A phenylalanine, set among leucines on the face of a helix, marks the binding site on this target, an HNH domain-containing protein from the Patescibacteria group. Its partner is a helical minibinder of 73 residues. All structures and binding changes here come from a computational model, not from measurement.

Target sequence, possibly one domain of the protein: MAYKDLSKRREAHKRYYLKNKQLYRQKNIRRKKLLIDFVISLKQKPCMDCGVKYPHYVMDFDHRDRKTKLASINRMINFHSYATKKILEEIEKCDLICSNCHRIRTYCGVV

Starting binder: SPEEEFDEEILKMAKKILEPVVPYLGLDKKKVIEEIEKAKNAEELLYVASKYDDELYLFAKVFFRRAEQQENQ

The two are predicted to dock like this:
Amino acid sequence: MAYKDLSKRREAHKRYYLKNKQLYRQKNIRRKKLLIDFVISLKQKPCMDCGVKYPHYVMDFDHRDRKTKLASINRMINFHSYATKKILEEIEKCDLICSNCHRIRTYCGVV
Amino acid sequence: SPEEEFDEEILKMAKKILEPVVPYLGLDKKKVIEEIEKAKNAEELLYVASKYDDELYLFAKVFFRRAEQQENQ
């Protein structure tokens, strides 16, 4: 293989790598936005404990059983290594409650 | 009744949430979204989702979990 042929192969591989990296990044950005929007929509529902509707940024996902917790929902969404199915299954382990009820559960030891 | 109004509001929210998931999963937007909009209750919407895609169904199932718990569980 002539040196010029090896250089052409390196440049072709680099272009292919950069193109695929950009496509992969765009897909991850779209998926993250979809999941964030879905979570915001879930948080439009009333608190399970008090029944009051709050803005989404007041609402928490509280894991019913700490022993089965993989990670917080927000952390799982921000790391692209978690499959969408895994994130949805983790949400199913949680109760949707407002920040006040979440603090009350923590202090009173309600699991 | 307040429970029926709550169920109707939740159904409307579920449809709004599921519609952007349809194109994300690569499903036929026209066909699937039309069937989503026609659903009259949670059971029908869950059926439509399960008919087309297991992940679409999981999105719907996660959303309706509280409503099912209030009525039957």

The binder's first helix lies along target Leu34, Phe38 and Lys45. Its fourth sets Leu58, Phe59, Val62 and Phe63 against a largely nonpolar surface that includes target Phe38, Leu42 and Leu88.

The first trial is Y24Q, and the variant is predicted to associate more readily than the starting design. In the first helix, Tyr24 rests against target Arg31 and Leu34. Glutamine keeps both contacts, adds Arg30 and hydrogen-bonds to the backbone of Lys27. The pose also shifts, so the gain may reflect how the whole binder settles. Y24Q is carried forward.

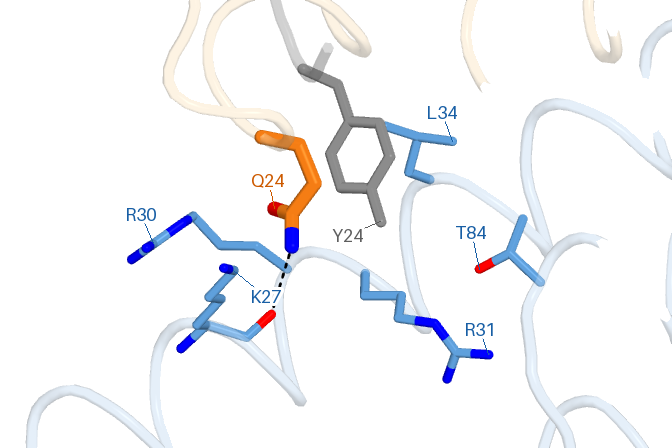
Y24Q beside target Lys27, Arg30, Arg31 and Leu34, with the old side chain gray, the new one orange and target residues blue. In every panel, a dashed line is a polar contact in that particular model; the description keeps to bonds found in a majority of the models.

Incorporating L58D+V62W+Q70W is expected to reduce affinity sharply. These fourth-helix positions originally meet target Lys85 and Leu88, Phe38 and Glu92, and Lys45 and Pro46, respectively. The variant cannot be placed reliably. A charge beside a leucine and two bulky indoles are all plausible causes.

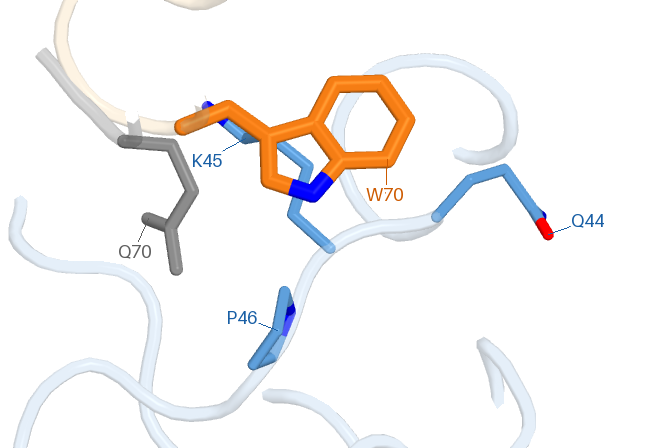
Q70W laid onto the earlier pose, near target Gln44, Lys45 and Pro46.

L58M alone makes for a worse predicted binder. Leucine touches target Lys85 and Leu88, whereas methionine keeps only Leu88, and contacts elsewhere are both gained and lost. A branched side chain may suit this spot better than a long, flexible one.

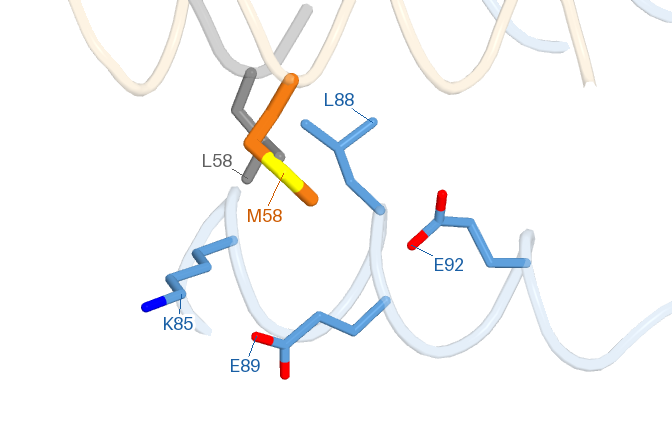
L58M with target Lys85, Leu88, Glu89 and Glu92.

I17G+F59Y+F63W probably impairs binding, according to the model. The binder adopts a different pose, in which Gly17 and Trp63 lose their predecessors' hold on target Phe38. Phe59 spans target Leu34, Leu35, Phe38, Thr84 and Leu88, but tyrosine reaches only Leu34. The lost nonpolar packing is a likely cause, though no single mutation can be blamed.

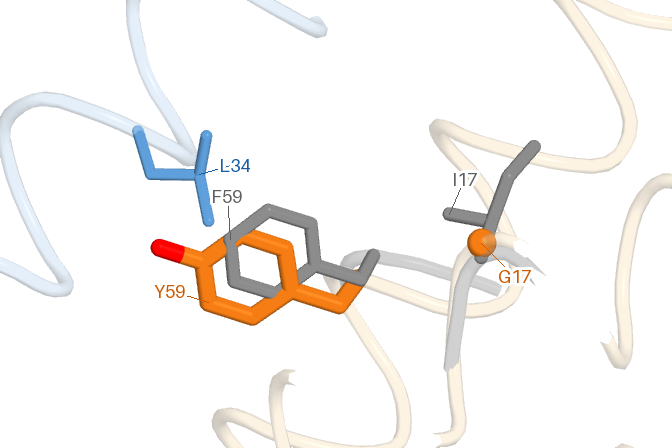
F59Y and I17G with target Leu34, the old binder laid onto the new pose.

The L58M+A67V variant is predicted to associate less readily than the best design so far. Met58 now retains both target Lys85 and Leu88, and Val67, like alanine, only grazes target Lys45. These contacts explain little, although binder Phe63 does part from target Phe38.

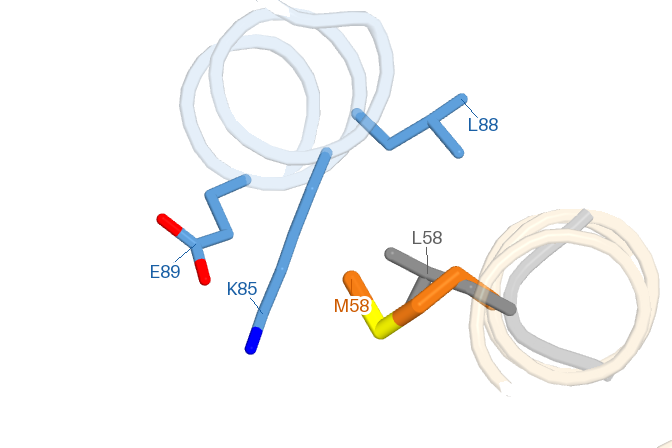
L58M beside target Lys85, Leu88 and Glu89.

Introducing E55D+L58Y+A67F greatly reduces computed affinity. Glu55 originally lies against target Thr84, and Leu58 against Lys85 and Leu88, but no dependable pose emerges for their replacements. A shorter acid next to a large ring may fit this target helix poorly.

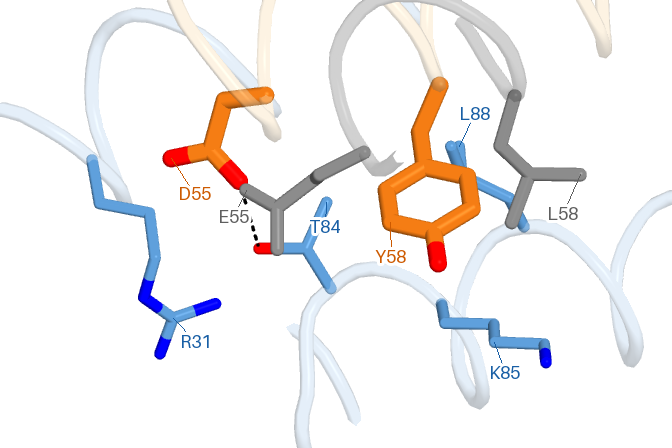
L58Y and E55D with target Arg31, Thr84, Lys85 and Leu88.

Against the target, F59Y+F63N+Q73T makes for a far worse binder in the model. The pose changes, and Tyr59 again holds only target Leu34. Asn63 gives up target Phe38, while the terminal Thr73 loses a marginal contact with target Met48. Both tyrosine variants suggest that a hydroxyl is unwelcome at position 59, but neither isolates it.

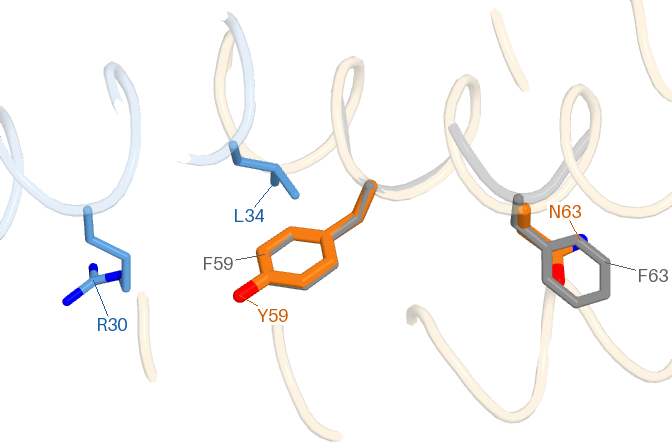
F59Y and F63N with target Arg30 and Leu34, the old binder laid onto the new pose.

F59L+V62F is predicted to impair binding severely, leaving the pose uncertain. Phe59 and Val62 both bear on target Phe38. Their replacements are also hydrophobic, so the surface seems to care where the large and small side chains sit.

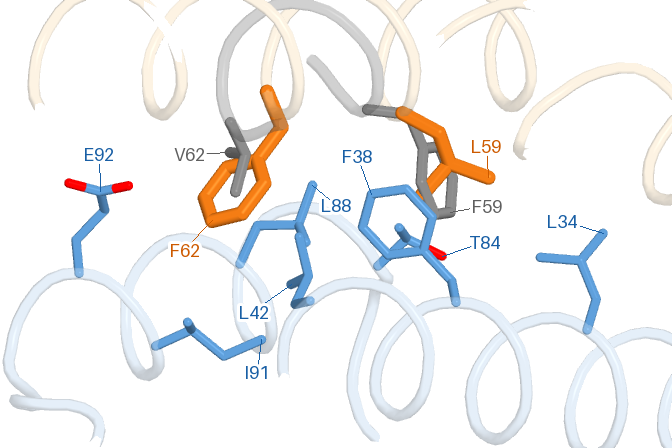
V62F and F59L among target Leu34, Phe38, Leu42, Leu88 and Ile91.

The E3K+Q24V+R66I variant is expected to associate more readily than the best design so far. Arg66 makes hydrogen bonds to the target backbone and a salt bridge with target Glu92, but it lies among nonpolar residues and near the positive target Lys45. Isoleucine instead nestles against target Leu42, Ile91 and Leu96, plausibly a better chemical match. Binder Lys61 also regains its salt bridge to Glu92, lost with Y24Q. Val24 keeps only target Leu34, and position 3 stays off the interface. The credit cannot be divided, and all three mutations are carried forward.

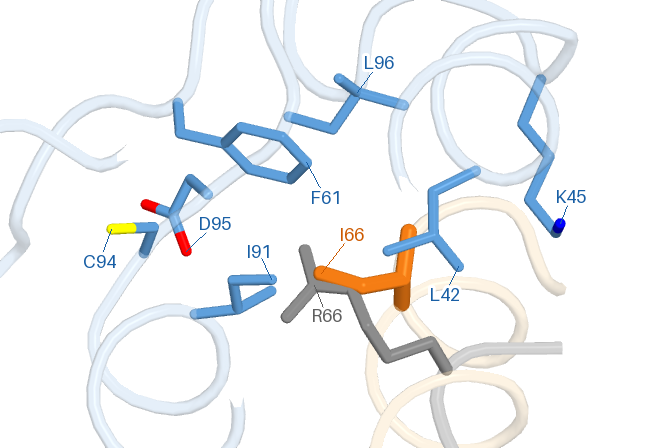
R66I with target Leu42, Lys45, Phe61, Ile91, Cys94 and Leu96.

Incorporating V32I+I36V leaves predicted affinity about the same. Neither second-helix position has a lasting contact with the target before or after, which may be why these conservative exchanges matter little. They are not kept.

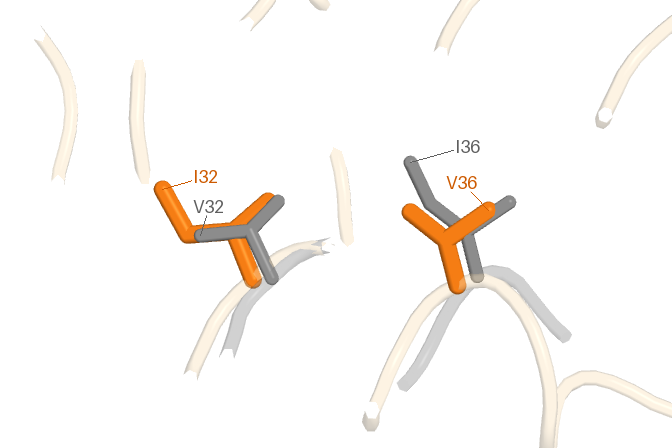
V32I and I36V, with no target residue near enough to draw.

V24L+F63Y makes for an essentially unchanged binder in the model. Leu24 adds target Arg30 and Arg31 to Leu34, while Tyr63 keeps target Leu42 and Lys45 but loses Phe38. The effects may cancel, or both may be small. Neither mutation is retained.

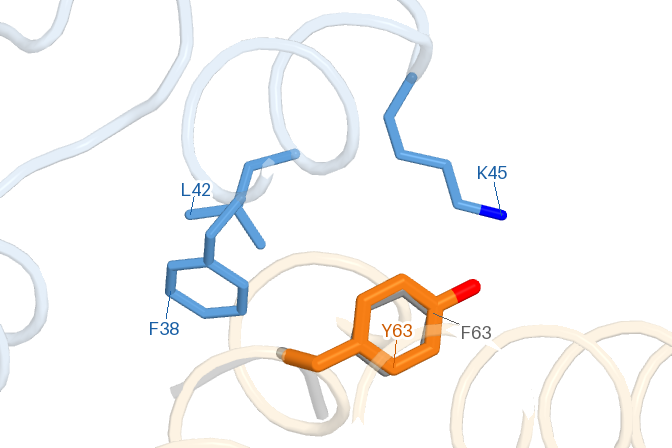
F63Y beside target Phe38, Leu42 and Lys45.

V21W+F63E is expected to impair binding greatly. Val21 ordinarily touches target Leu34, and Phe63 covers Phe38, Leu42 and Lys45, but the variant has no trustworthy pose. Tryptophan may crowd the first helix's contact, and burying glutamate is probably costly even with a lysine nearby.

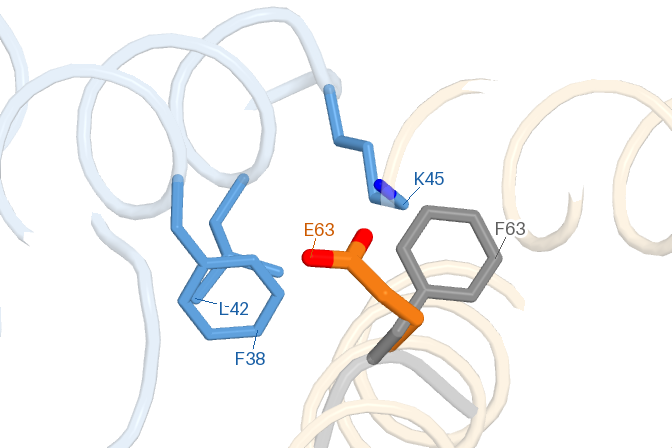
F63E laid onto the earlier pose, with target Phe38, Leu42 and Lys45.

The I17V+K61R variant is predicted to associate more readily than the best design so far. Val17 keeps target Phe38 and releases Ser41. Arg61 preserves the salt bridge with target Glu92, without lysine's packing against it. The contacts do not explain the gain, though a guanidinium group can pair well with a carboxylate. Both mutations are carried forward.

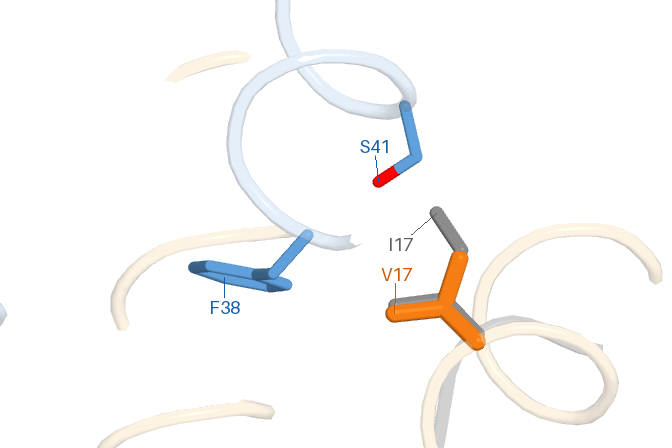
I17V with target Phe38 and Ser41.

Adding Y52N+L58M+I66Y reduces computed affinity. Tyr66 keeps isoleucine's partners, adds target Lys45 and Phe61, and hydrogen-bonds to the backbone of Ile91 and Cys94. Met58 adds target Glu89, and position 52 remains out of contact. However, binder Gln69 and Gln70 lose hydrogen bonds to the target backbone, so the new contacts may come at their neighbors' expense. L58M has also been unfavorable alone.

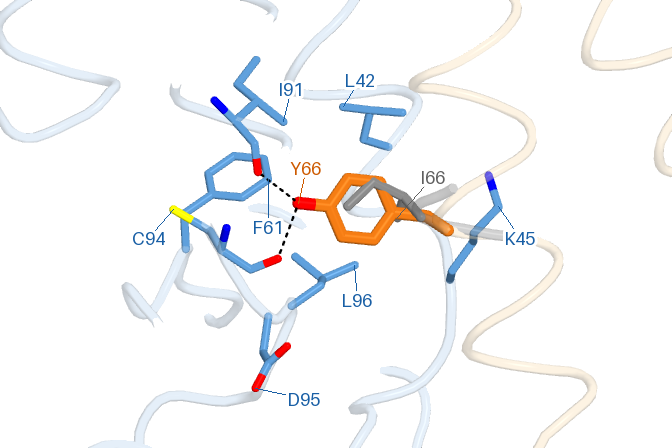
I66Y among target Leu42, Lys45, Phe61, Ile91, Cys94 and Leu96.

I10V+I66K makes for a worse predicted binder. Lys66 leaves target Leu42, Ile91 and Leu96 and merely brushes Met48, while Val10 loses a faint contact with target Lys45. Binder Arg65 loses its salt bridge and Gln69 its hydrogen bonds. Vacating the hydrophobic patch is a likely contributor.

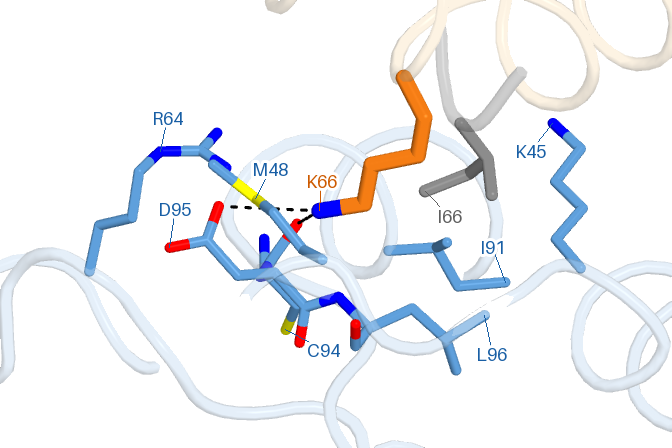
I66K with target Lys45, Met48, Ile91 and Leu96.

L58V+A67F probably makes little difference to modelled binding. Valine preserves leucine's contacts with target Lys85 and Leu88, and Phe67 adds target Leu42 to Lys45. Binder Asn72 gains a backbone hydrogen bond with target Met48 as binder Gln70 loses one to target Pro46, perhaps an even trade. The pair is not kept.

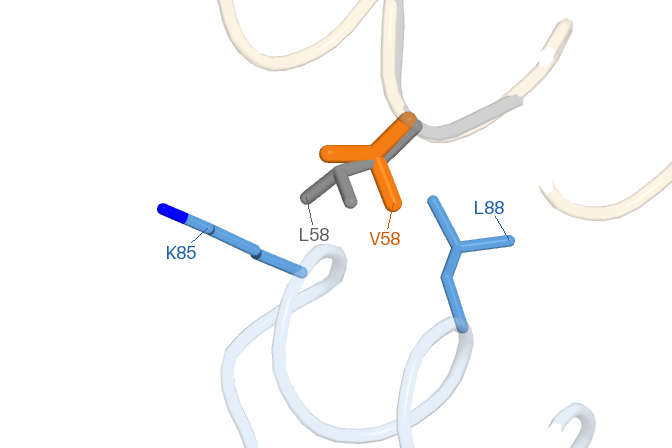
L58V beside target Lys85 and Leu88.

The R61Y variant is predicted to associate far less readily than the best design so far. Tyrosine leans on target Glu92 but cannot replace arginine's salt bridge, and binder Val62 loses contact with that glutamate too. This single mutation suggests that the charge pair matters considerably in this design.

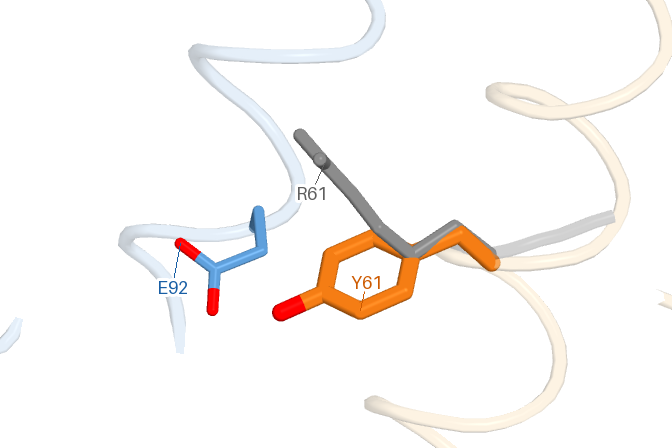
R61Y with target Glu92.

The best design overall carries E3K+I17V+Y24V+K61R+R66I. It has a confidently modelled interface and is predicted to bind far better than the start.

Final binder: SPKEEFDEEILKMAKKVLEPVVPVLGLDKKKVIEEIEKAKNAEELLYVASKYDDELYLFARVFFRIAEQQENQ

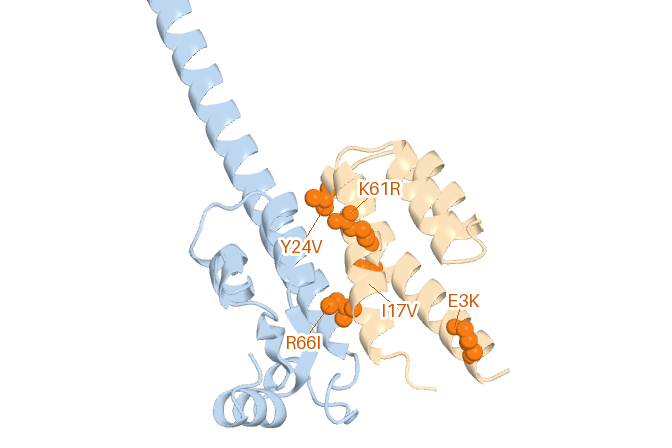
The final complex, with the target pale blue, the binder pale orange and side chains that differ from the start as orange spheres.

The predictions favor a binder whose fourth helix supplies a closely fitted hydrophobic core: phenylalanines at 59 and 63 around target Phe38, a small valine at 62, leucine or perhaps valine at 58 against target Leu88, and isoleucine at 66 against target Leu42, Ile91 and Leu96. On the first helix, valines at 17, 21 and 24 suffice to meet target Phe38 and Leu34. At the rim, the predictions favor a positive side chain at 61, which joins binder Arg65 in pairing with target Glu92, while binder Gln69 and Gln70 hydrogen-bond to the target backbone.

They disfavor methionine at 58 and tyrosine at 61. With less certainty, because the mutations come in combination, they also argue against aspartate or tyrosine at 58, replacing Phe59, aromatic bulk at 21 or 62, asparagine, glutamate or tryptophan at 63, and lysine or tyrosine at 66.